The target is a PAS fold domain-containing protein from Alphaproteobacteria.

Target sequence: MARFRAEIAPSSRPSLLIDPQPGLPIAEVNAPYEAVCGLDRKALIGQPLFLLFPDNPDDPIADGVSHLYASLKKAAESGRPHAMEVQRYDVRDGDGRFVERYWRPLNTPLTDGFGRVVFLLHQVDEVTDEVLGGKGAG

Starting binder: MEIEKGTERVFDDLDVEVEFFIMEEGGEFQLYMMVIKDDKLKGIASKDISKDEAELVNNNVDEFIEKHKDELNKLIEEVLEKAEQ

Backbone model:
Amino acid sequence: MARFRAEIAPSSRPSLLIDPQPGLPIAEVNAPYEAVCGLDRKALIGQPLFLLFPDNPDDPIADGVSHLYASLKKAAESGRPHAMEVQRYDVRDGDGRFVERYWRPLNTPLTDGFGRVVFLLHQVDEVTDEVLGGKGAG
Amino acid sequence: MEIEKGTERVFDDLDVEVEFFIMEEGGEFQLYMMVIKDDKLKGIASKDISKDEAELVNNNVDEFIEKHKDELNKLIEEVLEKAEQ
């Protein structure tokens, strides 16, 4: 446990440690993740992932939850990292409104000394400007 | 009550897998059901439950399911209908 917490705390990549049990409760978080999601560690720890980060209810075709769930399960089952394609996953701003965001996630299973997956390391890069502001390449 | 690990059960009649977990806050309990079909999470339903029901889910989820089968099937069907719209 302490080794895994020590790994994400200094990282500049927004990171969660997720317990792979049903509900996918959040076990740890680093400061970059708090910054991109607008919630602090106290609000995140122990909470089921998709209760905190549901699909935008105003977007009838939102499928961020479904894709992230599939990737986390794939990583847990295979024992290997799974890099997701860039995905739209709207998040709430300080006013509680969902805002269009795009992410490049990487989900990495972390094992104990017996090879059992004990956490899923979820790391994201926000790539909204890359997706929406592509004209800014010039 | 400490929150126990969740559990998974297959609902053959509905062709889904359901992941159950319980949240407790202030002595009140909610059962959550993540509904999975074709390896995809279709949605999440919830049901307020008593402490005794929460203990039953933790100790013998199959008995809980049988006792509440009609209500659970209805909640699962509602999730699936919304996901197909």

Every structure and binding effect described here is predicted by computation rather than measured.

Trial 1 combines K5A and T7E, and predicted binding is essentially unchanged. The binder's loop residue Lys5 only grazes target Gln21, and Ala5 makes no lasting contact. Position 7 brushes target Pro22 as either threonine or glutamate, so little seems at stake. The starting design remains the parent, the best design so far, on which new mutations are made.

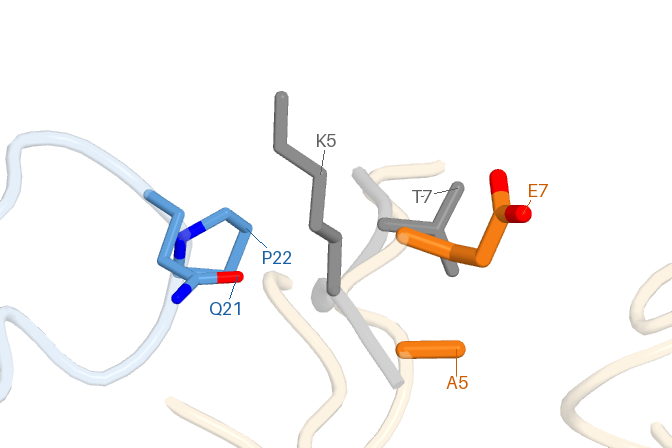
K5A and T7E near target Gln21 and Pro22, with old side chains gray, new ones orange and target residues blue. In every panel, a dashed line is a polar contact in that particular model; only those that persist from model to model count as bonds in the text.

Trial 2, M34D, is computed to be neutral. Binder Met34, on strand 4, rests against target Tyr69, whereas aspartate just reaches target Gly23. Binder Ile44 picks up target Phe50, which may offset the loss. The parent stays.

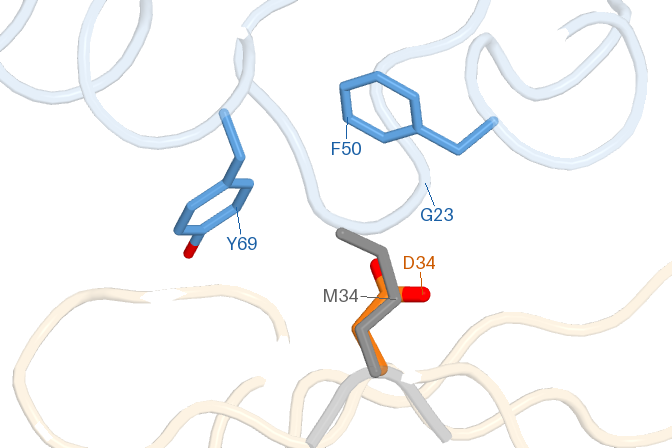
M34D with target Gly23, Phe50 and Tyr69.

In trial 3, M23F with M34V gives a much poorer predicted binder. The two methionines lie against target Pro48 and Tyr69, respectively, but the variant cannot be placed reliably. A rigid ring or a branched side chain may fit badly where flexible methionine adapts.

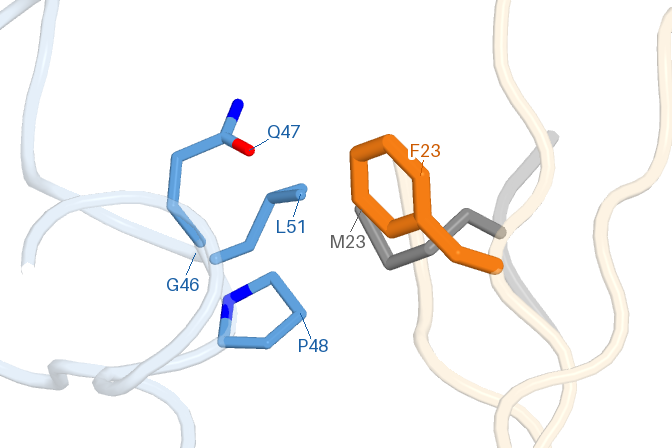
M23F beside target Gly46, Gln47, Pro48 and Leu51.

Trial 4 pairs M34V with L41E and is expected to reduce affinity sharply. No dependable complex emerges. In the parent, Leu41 on strand 5 sits against target Phe50, Val65 and Tyr69, a hydrophobic patch where burying a charge would probably be costly. Val34 could also contribute, having appeared in both this trial and the previous one.

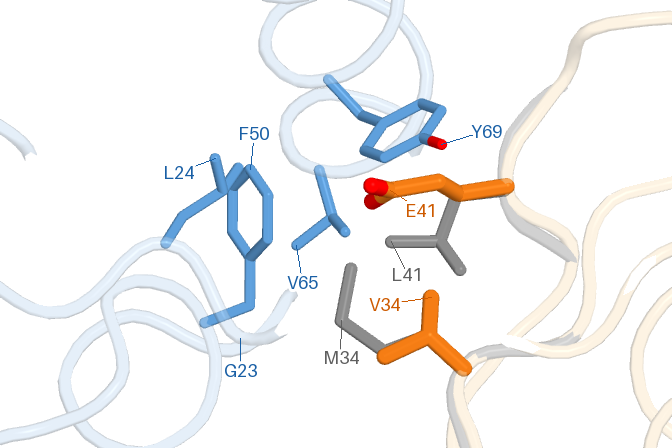
L41E and M34V laid onto the parent's pose, near target Phe50, Val65 and Tyr69.

E19A and Y32M, in trial 5, are computed to be highly unfavorable, leaving the binding mode uncertain. The parent's Glu19, on strand 3, touches target Pro22, hydrogen-bonds to Tyr69 and forms a salt bridge with Lys73. Binder Tyr32 covers target Leu51. Alanine can make neither polar interaction, although losing the aromatic ring at 32 may matter too.

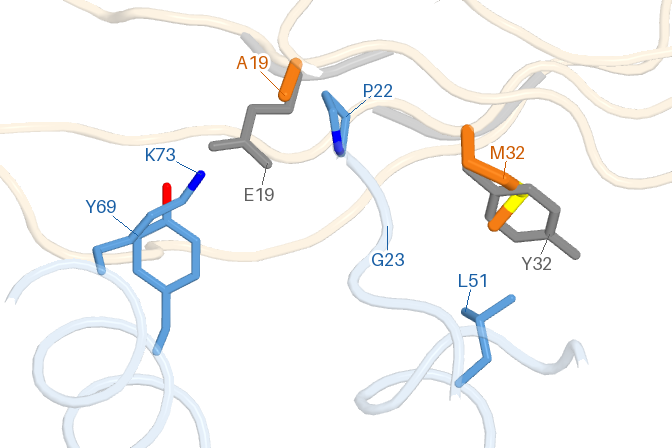
E19A and Y32M laid onto the parent's pose, with target Pro22, Leu51, Tyr69 and Lys73.

Trial 6 introduces K5L and I36Y, and a far weaker binder is expected. Binder Lys5 is peripheral, while Ile36 on strand 4 leans on target Tyr69. A bulky tyrosine might crowd that contact, but there is no trustworthy variant complex to confirm it.

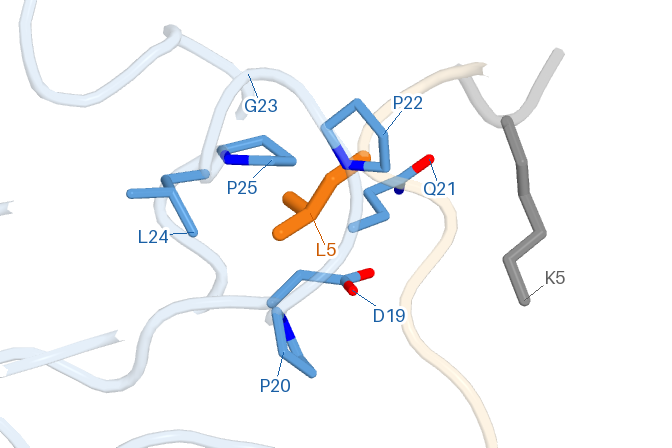
K5L laid onto the parent's pose, beside the target segment from Asp19 to Pro25.

Trial 7, I3Y, is expected to enhance affinity greatly. Binder Ile3, on strand 1, has no stable contact. Tyrosine lies against target Gln21 and Pro25 and hydrogen-bonds to Gln21 and the Pro22 backbone, while binder Met34 gains a contact with target Gly23. Tyrosine plausibly suits this loop because prolines offer nonpolar surface to its ring and exposed polar groups can pair with its hydroxyl. This variant becomes the parent.

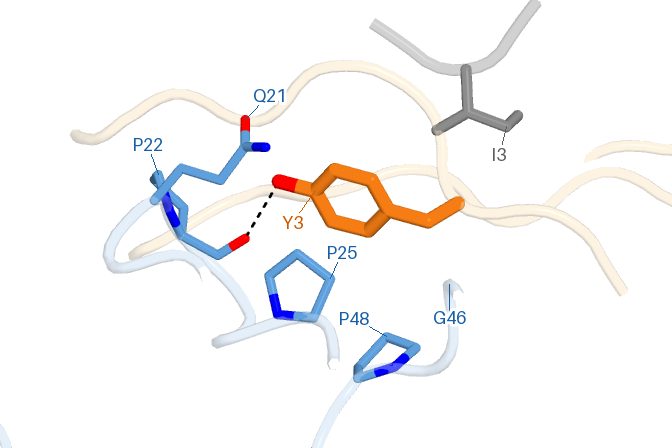
I3Y with the old binder laid onto the new pose, near target Gln21, Pro22 and Pro25.

With T7I, trial 8 leaves predicted affinity about where it was. Either side chain on the binder's strand 2 merely skims target Pro22, so added hydrophobicity apparently finds little to bury. The mutation is not kept.

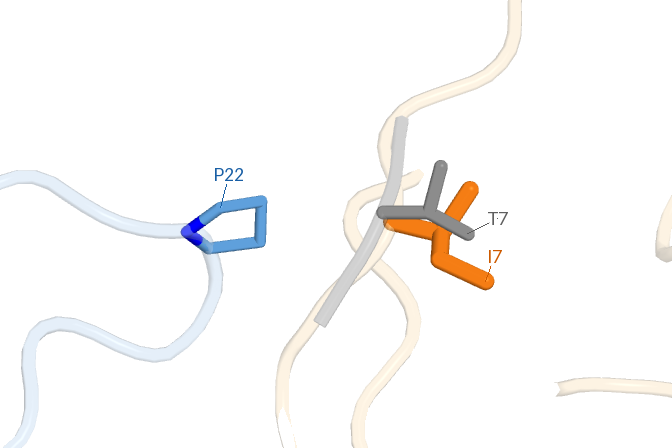
T7I beside target Pro22.

Trial 9, Y3A with E8D, yields a far poorer predicted binder. Ala3 loses all of tyrosine's contacts, Asp8 loses a marginal touch on target Pro22, and the backbone hydrogen bond from binder Met1 to target Gln47 disappears. Given trial 7, removing the tyrosine is the likelier cause.

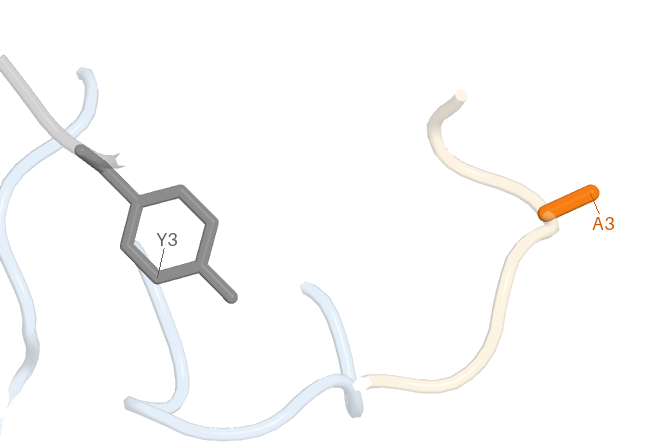
Y3A with the old binder laid onto the new pose and no target residue close enough to draw.

In trial 10, G6F and E19I are computed to be strongly unfavorable. In the binder's loop, Phe6 reaches target Gln21, Gly23, Pro25 and Pro48, where glycine hardly made contact. Yet Ile19, though still against target Pro22, cannot hydrogen-bond to Tyr69. Binder Tyr3 and Met1 also lose their bonds to the target's Pro22 backbone and Gln47, respectively. The added nonpolar contact seems not to repay these losses.

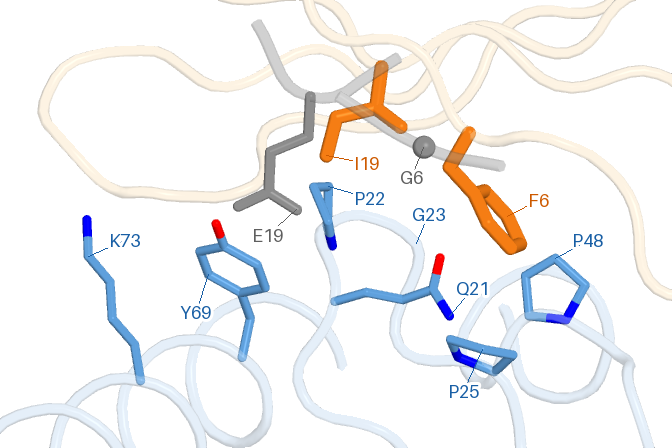
G6F and E19I with target Gln21, Pro22, Pro25, Pro48 and Tyr69.

Trial 11 makes M1G and K40Y, producing a better predicted binder. Gly1 keeps the hydrogen bond to target Gln47, which needs only backbone. On strand 5, Lys40 had no persistent partner, whereas Tyr40 rests on Ala70 in a target helix. That contact is a plausible source of the gain, though it is not tested alone. Both mutations pass into the new parent.

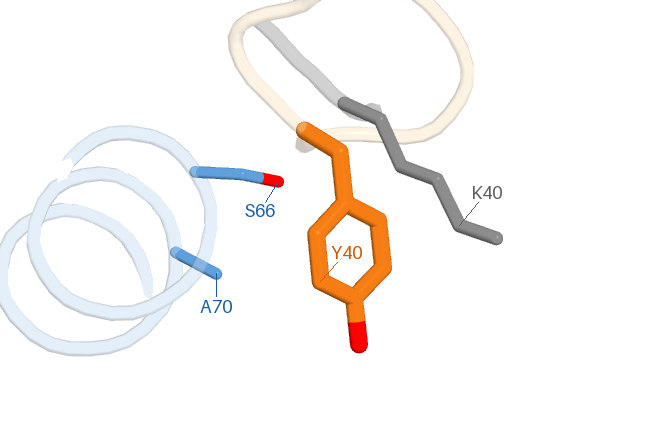
K40Y near target Ser66 and Ala70.

Y3K and F21L, in trial 12, are expected to reduce affinity severely. Lys3 retains none of tyrosine's interactions. On strand 3, binder Phe21 spans target Gly23, Pro48 and Leu51, but leucine reaches only Pro48. Binder Gly1 and Met34 also let go of target Gln47 and Tyr69, respectively. Two rings go at once, so their shares cannot be separated.

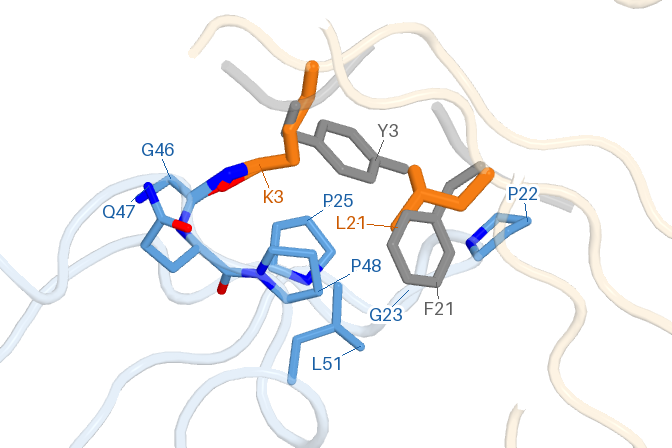
Y3K and F21L with target Pro22, Gly23, Pro25, Pro48 and Leu51.

Trial 13, D39G with N58Q, is computed to be favorable. The binder's loop residue Asp39 lies near target Glu77, and glycine removes that like-charge pairing while lightly touching target Tyr69 and Ala70. Binder Lys5 and Phe21 also settle against target Gln21 and Pro22, respectively. Position 58, in the binder's helix, has no lasting contact before or after, so relief of repulsion is a reasonable inference. Both mutations are carried forward.

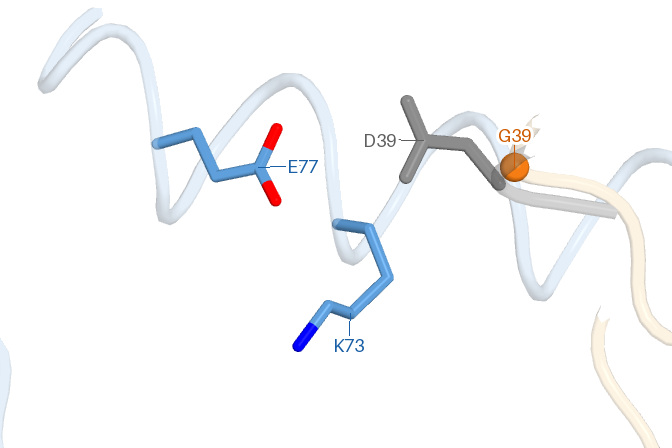
D39G near target Lys73 and Glu77.

Trial 14 tests M34T, with no appreciable change in predicted binding. Threonine gives up methionine's contacts with target Gly23 and Tyr69, and binder Met23 loses target Leu51. As in trial 2, a visible contact appears dispensable. The parent keeps Met34.

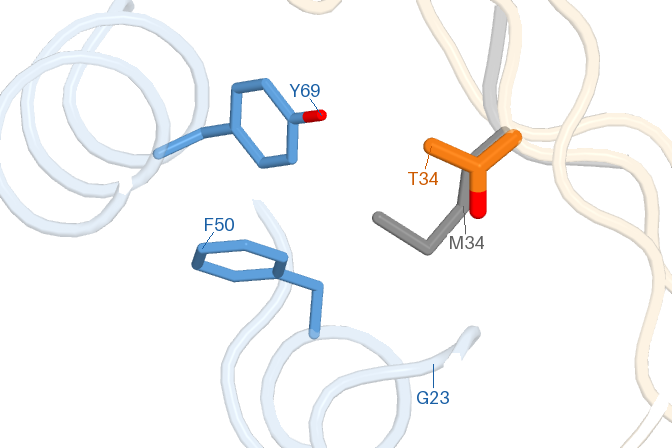
M34T with target Gly23, Phe50 and Tyr69.

In trial 15, M23E plus L41I is expected to make a much weaker binder. Ile41 preserves leucine's hydrophobic contacts and adds a backbone hydrogen bond to target Ser66. Glu23 still meets target Pro48 but loses Leu51, and its charge probably suits this nonpolar surface poorly. Binder Tyr3 also trades its Pro22 backbone bond and Pro48 contact for target Asp19 and Gly46, so the cost may be spread across a shifted interface.

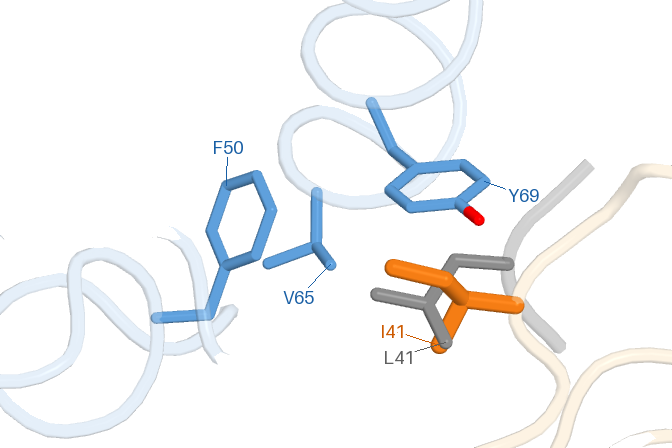
L41I against target Phe50, Val65 and Tyr69.

Trial 16, F21V, gives a poorer predicted binder. The parent's Phe21 bridges target Pro22, Gly23, Pro48 and Leu51, while valine only grazes the first three. Binder Met34 and Ile44 take up contact with target Leu51 without making up the difference. This single mutation suggests that the ring's reach across two target segments matters.

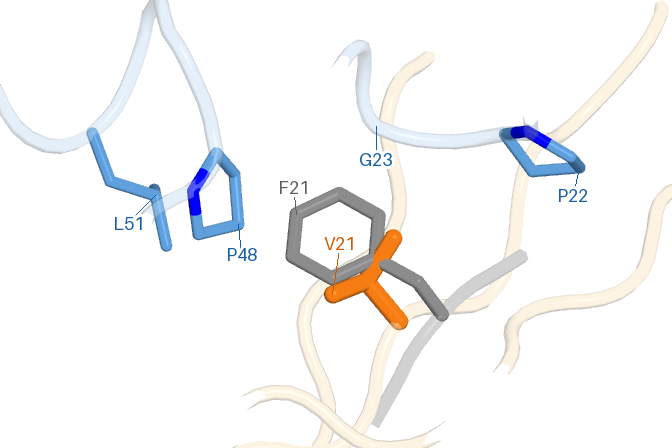
F21V with target Pro22, Gly23, Pro48 and Leu51.

Trial 17 combines F21A and Y40L, which are computed to be very unfavorable. Neither new side chain holds on to the target, so both the Phe21 bridge and the contact with target Ala70 vanish. The larger loss than with F21V could reflect the deeper truncation, the missing Tyr40, or both.

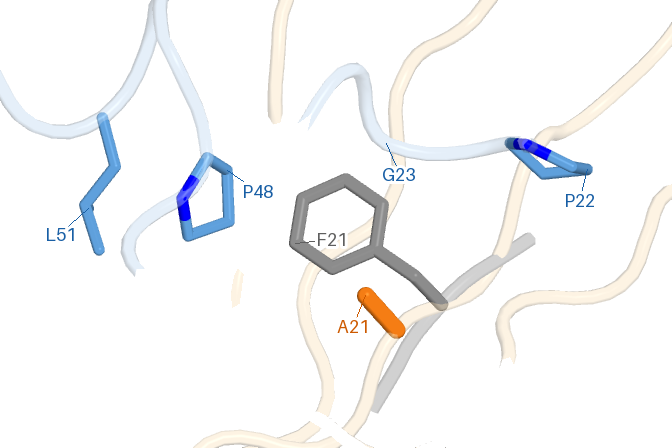
F21A with target Pro22, Gly23, Pro48 and Leu51.

The best design overall comes from trial 13 and carries M1G, I3Y, D39G, K40Y and N58Q. It is a far better predicted binder than the start, with a confidently modelled interface.

Final binder: GEYEKGTERVFDDLDVEVEFFIMEEGGEFQLYMMVIKDGYLKGIASKDISKDEAELVQNNVDEFIEKHKDELNKLIEEVLEKAEQ

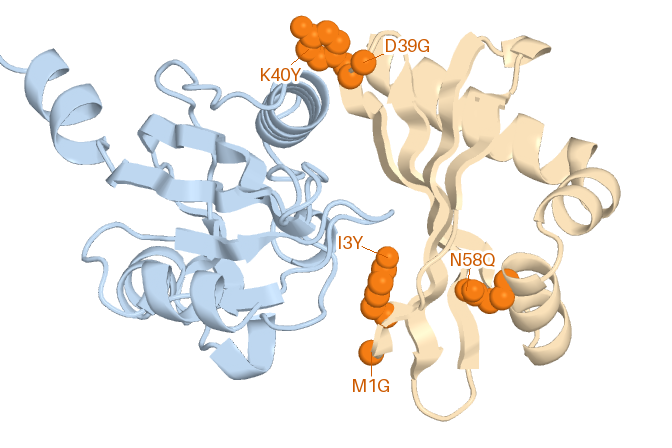
The final complex, with the target pale blue, the binder pale orange and side chains that differ from the start as orange spheres.

Against this target, the predictions favor a binder whose strands present aromatic and nonpolar side chains, supported by well-placed hydrogen bonds. The clearest preferences are tyrosine at binder position 3, for the target loop from Gln21 to Pro25, and phenylalanine at 21, linking that loop to target Pro48 and Leu51. Paired mutations argue less directly for keeping binder Met23, Tyr32, Ile36 and Leu41 on the hydrophobic surface, a hydrogen-bonding Glu19 by target Tyr69, Tyr40 over target Ala70, and a small uncharged residue at 39. Binder position 7 is tolerant, and 34 accepts aspartate or threonine, though valine there appears only in unfavorable pairs. The predictions discourage shrinking the key aromatics and, more tentatively, placing negative charge at binder positions 23 and 41 or near target Glu77, or adding bulk at the expense of existing hydrogen bonds.